Q: The target is a minor capsid protein from Acinetobacter, possibly just one domain of it: MDLKQIKPKKGVRKFNAAPILQSRKAEIAYTRELLALVAYTQSEIKKDLMPMLKRYSVGDASAVQVSDRFIDEFIQALAALRNRILLITDTMAIEIARRIVEQNRQSTDQQLANMLLKFTGIDFTALMRSEDLFDAVNDAIHANVQLIKSIPSQHLDKVEQIVLNGIQSGLKSESMVKAIQGIGHSTEKRAKLIARDQTGKLTSKLTEVRQTKLGITHYYWSCSRDERVRDSHLARDGKLYAWTHVHDDGHPGIPIRCRCVAIPYTAHLFDPNAPTPEEIIAMQEAA

The starting design is an 89-residue minibinder: MKEIEIILDIDKDGDLTVKDKNGKPLNTAPKSKDLQKLAKHAGVKPEGFSLYFREIARLAPKIKKDKKIQKEFKEEFKKLGIKATFKLE

The two are predicted to dock like this:
Amino acid sequence: MDLKQIKPKKGVRKFNAAPILQSRKAEIAYTRELLALVAYTQSEIKKDLMPMLKRYSVGDASAVQVSDRFIDEFIQALAALRNRILLITDTMAIEIARRIVEQNRQSTDQQLANMLLKFTGIDFTALMRSEDLFDAVNDAIHANVQLIKSIPSQHLDKVEQIVLNGIQSGLKSESMVKAIQGIGHSTEKRAKLIARDQTGKLTSKLTEVRQTKLGITHYYWSCSRDERVRDSHLARDGKLYAWTHVHDDGHPGIPIRCRCVAIPYTAHLFDPNAPTPEEIIAMQEAA
Amino acid sequence: MKEIEIILDIDKDGDLTVKDKNGKPLNTAPKSKDLQKLAKHAGVKPEGFSLYFREIARLAPKIKKDKKIQKEFKEEFKKLGIKATFKLE
């Protein structure tokens, strides 16, 4: 997100404070871990399931009975593979989730401390207590553990669908093998989306918790100049909202693929002549 | 530079009172004369300093129990030209 491309609307204070941005470093690290899981799953499919498919034949006069026996054998092989992969994923998912959540927490807290240092001259780092984030951190860990587990599970579900549908439709084994190889690419795309989306969601939630405890209770919704910003978010662009306001799809960064940011409104805390958040909202509603 | 001394007094109930070196309570409201004087000495905005004391007050029960955090705050005040001493009741 490049904040230099965000332009204030009429009546909106420009560059009031720096927003807390999602960490590209944390997103990249999470992406790498998830892609390694995808690559491992694909490698195990190639090792354990592809040889079965390459031996399968559909041209025999008794093909119905051969297909039913093959389906039973394939489902058993797939179930064994699923159990093995998910056991490995279970042992690692908590560690991955905790590491990624901690990286995002460190980035969020450092950015907040830097913003406060700039505006106050005081280093607030000692006040960034982990206890204040306990619920947000635990919720994020739990959600990411489930998402990590879902990656190989859904990968294998798609392999199962391809084989069962392909046999029922009379496809050659070569066609099913090619389709299975392609599932790796779509699973990689999902893994990248999870990493980006979860990094954004976590940054937004940690920002909300930290800022509200400090009395930074309002923010300007700010969108990047991106051709994919949805109309509902453009309608919010440049307007002030309370962290207690209920948006249909959540605060900036919560909606899937959201690139908008929350610019904290701090002027009234440090300038007695600045309008209160209530005064700004009243002007917005009268317009 | 001559340090200003303060006492961060956390009572048995976990309530913070900021005091001068003589034990006189200081008003940490952002417009108070006491806070304005401290903020001018420290070279920081009074509103930010008032927020800083408010957050110390909110966390005071936890700070009371953690000598590592007490040391961190003493070092941060020292950077601001302030010698902070904890009085823990």
């Amino acid at each position: 997100m490049d904040l230099k491309q965000i332009k204030p609307k009429k009546g909106v204070r420009k560059f009031n404070a720096a927003p807390i941005l999602q960490s590209r470093k944390a997103e990249i690290a999470y992406t790498r871990e998830l892609l390694a899981l995808v690559a491992y799953t694909q490698s195990e499919i190639k090792k354990d399931l592809m040889p079965m498919l390459k031996r399968y034949s559909v041209g025999d006069a008794s093909a119905v009975q051969v297909s039913d026996r093959f389906i039973d054998e394939f489902i058993q092989a797939l179930a064994a593979l699923r159990n093995r992969i998910l056991l490995i994923t279970d042992t690692m998912a908590i560690e991955i989730a905790r590491r990624i959540v901690e990286q995002n927490r460190q980035s969020t807290d450092q950015q907040l401390a830097n913003m406060l240092l700039k505006f106050t001259g005081i280093d607030f780092t000692a006040l960034m207590r982990s206890e204040d984030l306990f619920d947000a951190v635990n919720d994020a860990i739990h959600a990411n553990v489930q998402l990590i587990k879902s990656i190989p599970s859904q990968h294998l579900d798609k392999v199962e669908q391809i084989v069962l549908n392909g046999i029922q439709s009379g496809l050659k084994s070569e066609s099913m093998v090619k389709a299975i190889q392609g599932i790796g690419h779509s699973t990689e795309k999902r893994a990248k989306l999870i990493a980006r989306d979860q990094t954004g969601k976590l940054t937004s939630k940690l920002t909300e918790v930290r800022q509200t405890k400090l009395g930074i209770t309002h923010y300007y919704w700010s969108c990047s100049r991106d051709e994919r910003v949805r109309d509902s978010h453009l309608a919010r662009d440049g307007k002030l909202y309370a962290w207690t306001h209920v948006h249909d799809d959540g605060h900036p960064g919560i909606p899937i693929r959201c690139r908008c940011v929350a610019i904290p409104y701090t002027a009234h805390l440090f300038d007695p002549n600045a309008p209160t958040p209530e005064e700004i909202i009243a002007m917005q509603e009268a317009a | 530079m001559k340090e200003i001394e303060i006492i961060l007094d956390i009572d048995k109930d976990g309530d913070l009172t900021v005091k001068d070196k003589n034990g006189k309570p200081l008003n940490t409201a952002p417009k108070s004369k006491d806070l304005q004087k401290l903020a001018k000495h420290a070279g920081v905005k009074p509103e930010g300093f008032s927020l800083y004391f408010r957050e110390i007050a909110r966390l005071a029960p936890k700070i009371k129990k953690d000598k590592k955090i007490q040391k961190e705050f003493k070092e941060e005040f020292k950077k601001l030209g302030i010698k902070a001493t904890f009085k823990l009741e």

Where does it sit on the target?

A: It covers a stretch of loop and helix bearing Ile122, Phe124 and Leu127, with Leu214 and several charged residues nearby. Residues numbered above 100 here are the target's, and the rest are the binder's. All structures and binding outcomes are predictions from modelled interfaces, not measurements.

Q: The first trial pairs R54Y with L80F. Arg54, in binder helix 2, hydrogen-bonds to the Leu214 backbone, and Leu80, in helix 3, grazes Gly121. Is this an improvement over the parent sequence, meaning the best design so far?

A: No, it's predicted to be a large step backward. No reliable pose emerges, so contacts can't explain it. Losing the arginine's hydrogen bond may contribute.

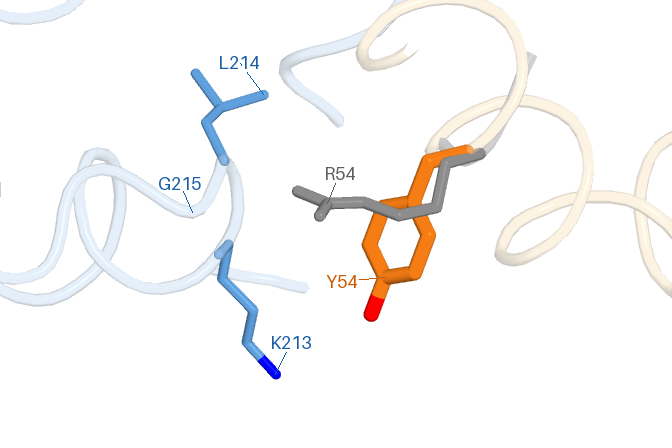
R54Y near Lys213 and Leu214, with the old side chain gray, the new one orange and target residues blue. Only one of the repeated predictions is pictured each time, with dashes for its possible hydrogen bonds; the text follows the consensus of the predictions, so the two can differ.

Q: V44Y changes a loop valine resting on Gly121 and Ile122, and G48W changes a helix 2 glycine that skims Thr120, Ile122, Phe124 and Phe270. Which binds more strongly, variant or parent?

A: The parent, by a wide predicted margin. The variant can't be placed with confidence. Either large ring might crowd this close approach to the target.

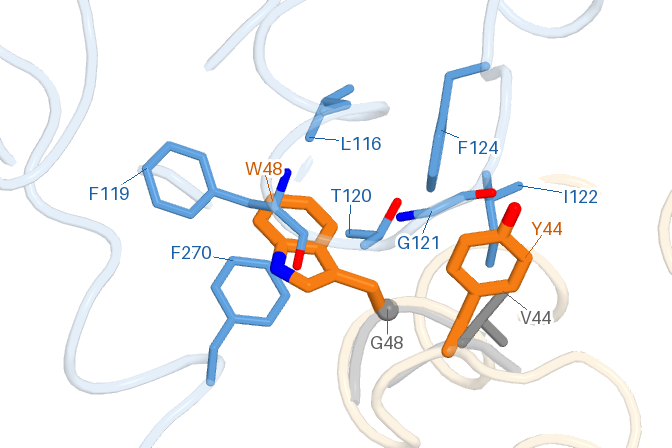
V44Y and G48W overlaid on the parent's pose, near Gly121, Ile122 and Phe124.

Q: Do V44D and R54T, at those same contacts with Gly121, Ile122 and Leu214, improve affinity?

A: No, predicted affinity drops sharply, and the pose is uncertain. A charge beside Ile122 or the loss of arginine's reach could be responsible.

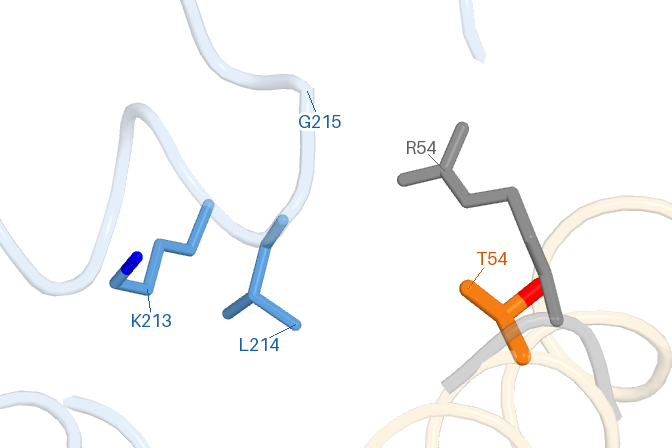
R54T overlaid on the parent's pose, near Lys213 and Leu214.

Q: Glu47, in helix 2, lies against Leu269 and Phe270. Does E47Y strengthen binding?

A: No, modelled binding stays about the same. Tyrosine touches the same pair, so a ring apparently adds little here. The starting design remains the parent.

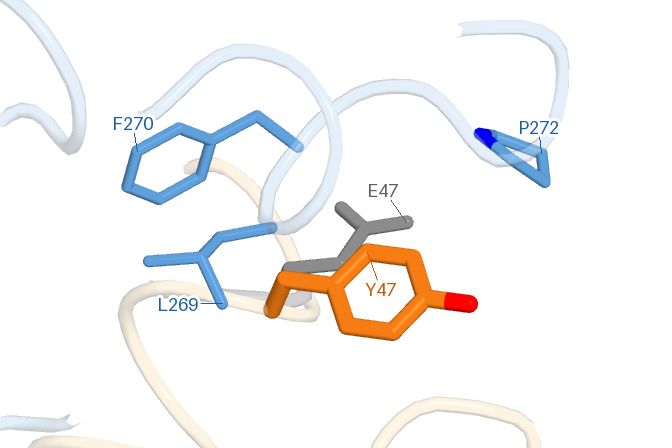
E47Y beside Leu269 and Phe270.

Q: In helix 2, Phe49 touches Ile122 and Leu51 touches Phe124. Would F49L with L51M bind better or worse?

A: Better, in the prediction, and both mutations carry forward. Each new side chain keeps its predecessor's partner. The hydrophobic fit may be subtly better, but the contacts don't show why.

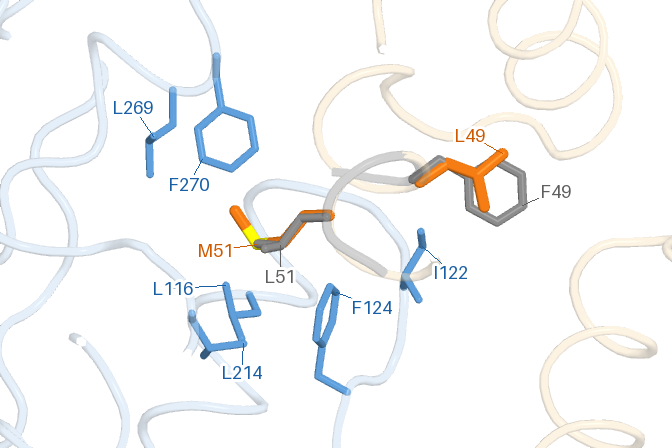
F49L and L51M near Ile122 and Phe124.

Q: Leu80 only brushes Gly121 and Ile122. Is L80H an improvement?

A: Yes, a predicted improvement, and it joins the parent sequence. His80 hydrogen-bonds to the Gly121 backbone. A polar side chain probably suits this accessible loop backbone better than leucine, whose side chain can't form such a bond.

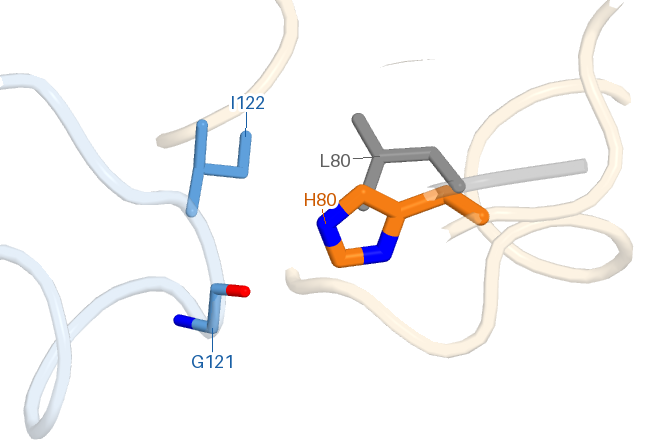
L80H beside Gly121 and Ile122.

Q: Phe73, in helix 3, presses on Ala126 and Leu127. How does F73I rank against the parent?

A: The variant is predicted to bind more strongly and becomes the parent. Ile73 touches only Leu127, while Glu72 picks up Ala126. Ile56 gains contact with Leu127 and Glu55 loses it. The smaller side chain may let both helices settle around that leucine.

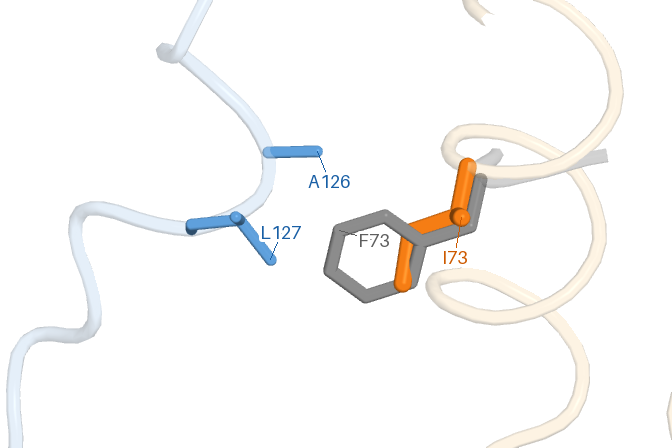
F73I beside Ala126 and Leu127.

Q: Glu76, in helix 3, touches Ile122 and Asp123 and hydrogen-bonds to the latter's backbone, despite their like charges. Does E76L improve affinity?

A: No, computed affinity is steady, so Glu76 stays. Leucine touches just Asp123, and His80 also loses its bond to Gly121. Relief from repulsion may offset the lost hydrogen bonds.

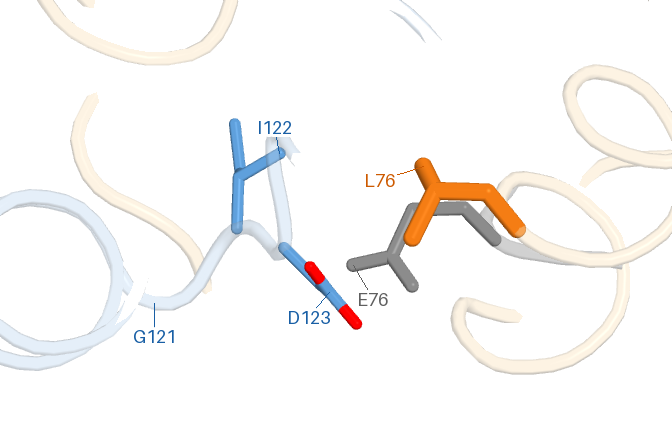
E76L near Gly121, Ile122 and Asp123.

Q: Glu55, in helix 2, leans on Leu214, and Ile69, in helix 3, on Arg129. Does E55D with I69K strengthen binding?

A: No, predicted binding gets much weaker, with no dependable pose. Aspartate may be too short, and lysine may repel Arg129, but this trial can't separate the two.

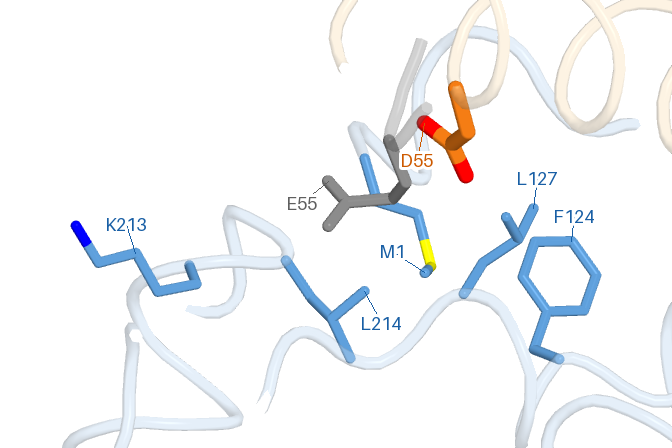
E55D near Phe124, Leu127 and Leu214.

Q: Would E55Y, at that same Leu214 contact, bind better or worse?

A: Neither; it's predicted to be about the same and isn't kept. Tyrosine retains Leu214, adds Phe124, Leu127 and Met128, and hydrogen-bonds to Glu131, while Lys62 bonds to the Ser130 backbone. However, Arg54 loses its bond to Leu214, which may cancel those gains.

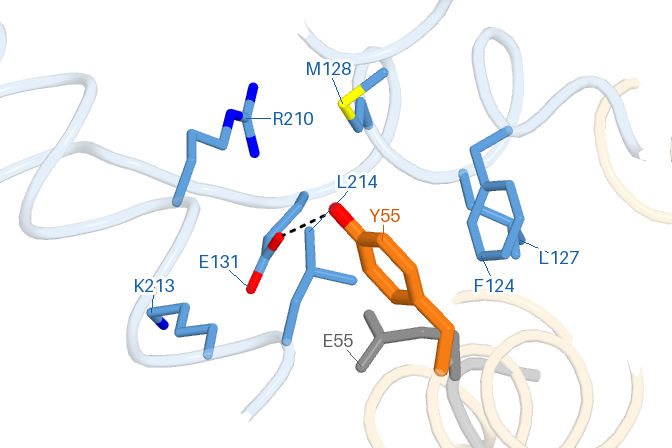
E55Y among Phe124, Leu127, Met128, Glu131 and Leu214.

Q: In helix 2, Tyr52 covers Ile122, Phe124 and Leu127, while Leu59 meets Leu127 and Arg129. Is Y52Q with L59F an improvement?

A: No, it's a large predicted step backward, and the pose is unresolved. Glutamine may cover the hydrophobic patch poorly, or phenylalanine may not fit at 59.

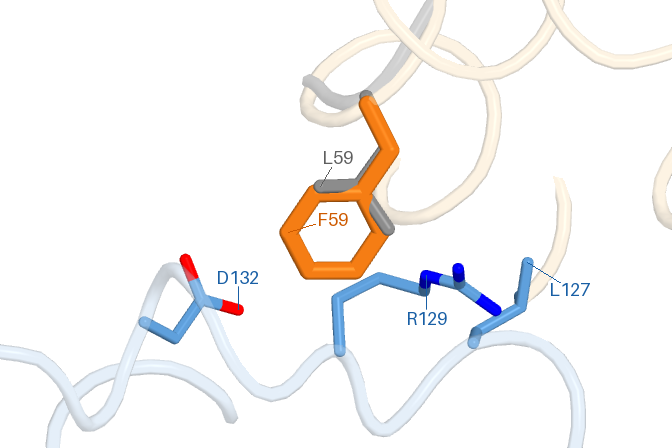
L59F overlaid on the parent's pose, near Leu127, Arg129 and Asp132.

Q: E55F puts phenylalanine where Glu55 meets Leu214. Which binds more strongly, variant or parent?

A: Neither; they look equivalent in the prediction, and the parent stands. The ring reaches the same residues as tyrosine, without the Glu131 hydrogen bond, and Leu59 and Lys62 gain contact with Ser130. Arg54 again loses its backbone bond, suggesting a similar trade.

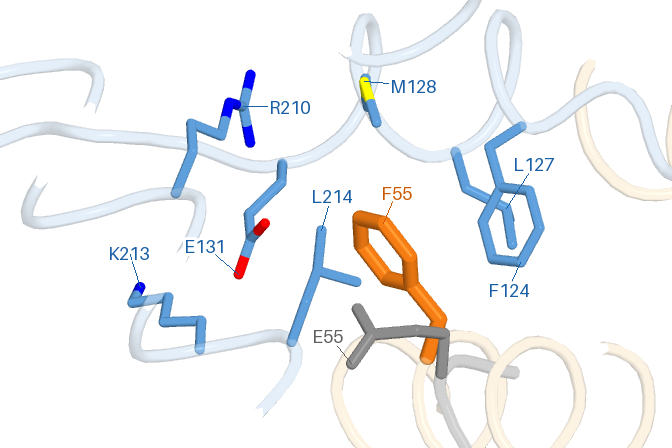
E55F among Phe124, Leu127, Met128, Glu131 and Leu214.

Q: Ile63, in helix 2, scarcely reaches Leu127. Does I63L improve affinity?

A: No, expected affinity is steady, and Ile63 stays. Leucine makes no lasting contact with the target, so the position seems peripheral.

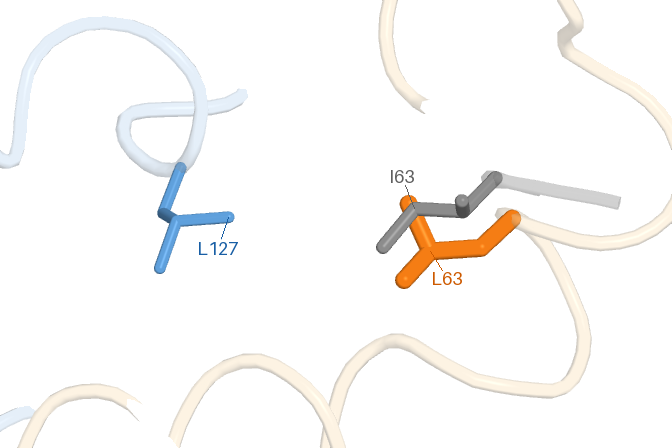
I63L near Leu127.

Q: His80 hydrogen-bonds to the Gly121 backbone. Does H80K strengthen binding?

A: No, modelled binding stays about the same, so histidine remains. Lysine makes the same bond and also touches Ile122, which suggests that either hydrogen-bond donor serves.

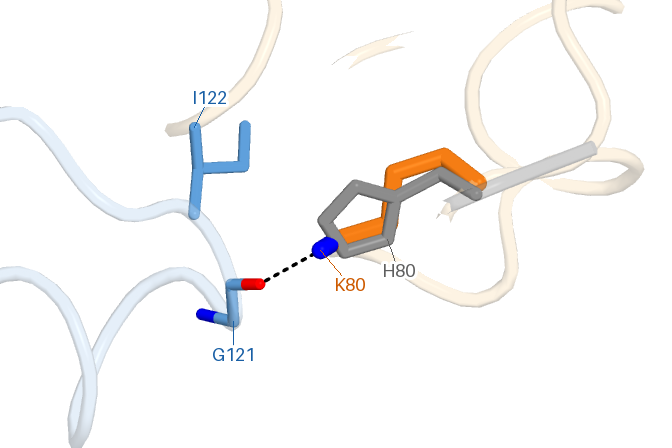
H80K beside Gly121 and Ile122.

Q: Met51 rests on Phe124. Would M51L, restoring the starting residue, bind better or worse?

A: Neither; predicted binding is about the same, and Met51 stays. Leucine also touches Phe124, while Glu55 now sits near the like-charged Glu131. Either hydrophobic side chain seems adequate.

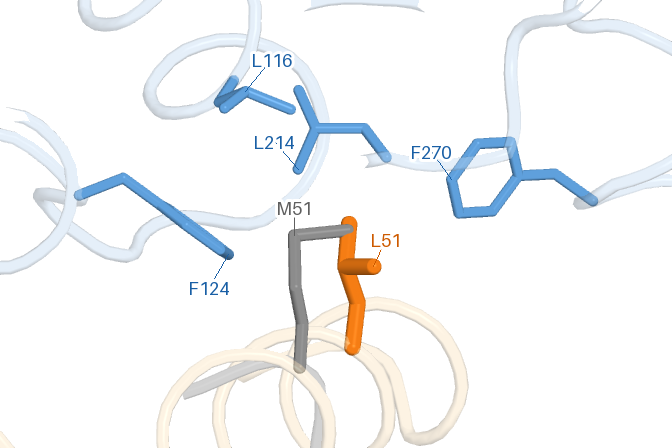
M51L near Leu116, Phe124, Leu214 and Phe270.

Q: How does E55D alone, shortening the side chain that meets Leu214, rank against the parent?

A: The parent is predicted to bind far more strongly, and the variant has no trustworthy pose. So E55D is damaging even without I69K. Since glutamate, tyrosine and phenylalanine all serve, aspartate probably lacks the reach and nonpolar surface to lie against Leu214.

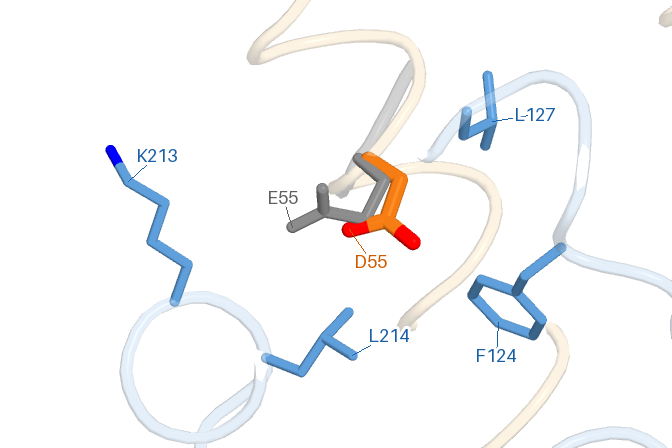
E55D overlaid on the parent's pose, near Phe124, Leu127 and Leu214.

Q: Leu49 touches Ile122. Is L49F, another return to a starting residue, an improvement?

A: No, it's predicted to be on par, and Leu49 stays. Phenylalanine touches Ile122 too. Reversing either 49 or 51 alone has no clear cost in this parent, so their earlier joint gain can't be assigned to one mutation.

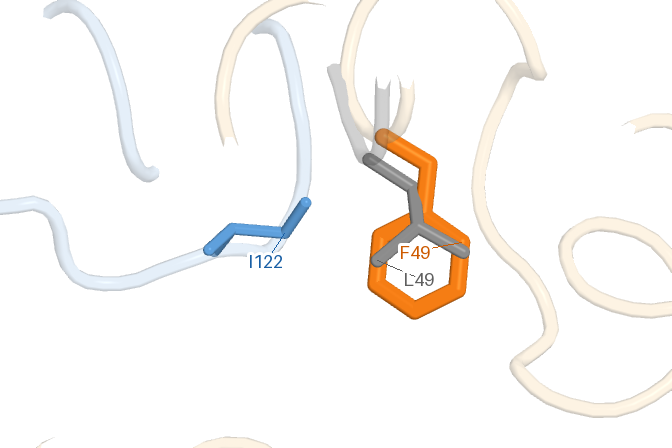
L49F beside Ile122.

Q: Which design ranks best overall?

A: The one carrying F49L, L51M, F73I and L80H. It is predicted to bind far better than the start, with a confidently modelled interface. Its sequence is: MKEIEIILDIDKDGDLTVKDKNGKPLNTAPKSKDLQKLAKHAGVKPEGLSMYFREIARLAPKIKKDKKIQKEIKEEFKKHGIKATFKLE

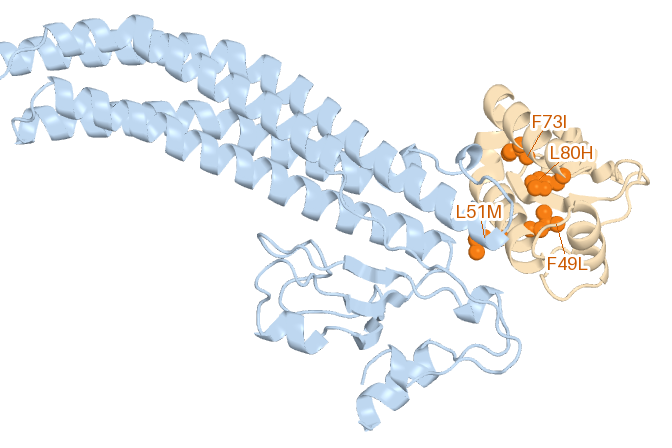
The whole final complex, with the target pale blue, the binder pale orange and side chains that differ from the start as orange spheres.

Q: What does this target want from a binder?

A: The predictions favor hydrophobic cover for Ile122, Phe124 and Leu127. Tyr52 spans all three, supported by Val44, Ile56 and Leu59, with leucine or phenylalanine at 49 and methionine or leucine at 51. At 73, they favor isoleucine over phenylalanine.

Around that core, they favor a hydrogen-bond donor at 80, histidine or lysine, facing the Gly121 backbone, and glutamate or an aromatic ring at 55 to reach Leu214. The best model also has Arg54 bonded to the Leu214 backbone, a backbone hydrogen bond between Lys45 and Thr120, and salt bridges from Arg58 to Asp132 and from Asp66 to Arg129, though no trial isolates their value.

The clearest thing to avoid is aspartate at 55. Bulk at 44 and 48, charge at 44 or 69, and replacing Arg54, Tyr52 or Leu59 all look risky, but that evidence comes only from paired mutations. Extra contacts need not raise predicted affinity when an existing hydrogen bond is lost in exchange.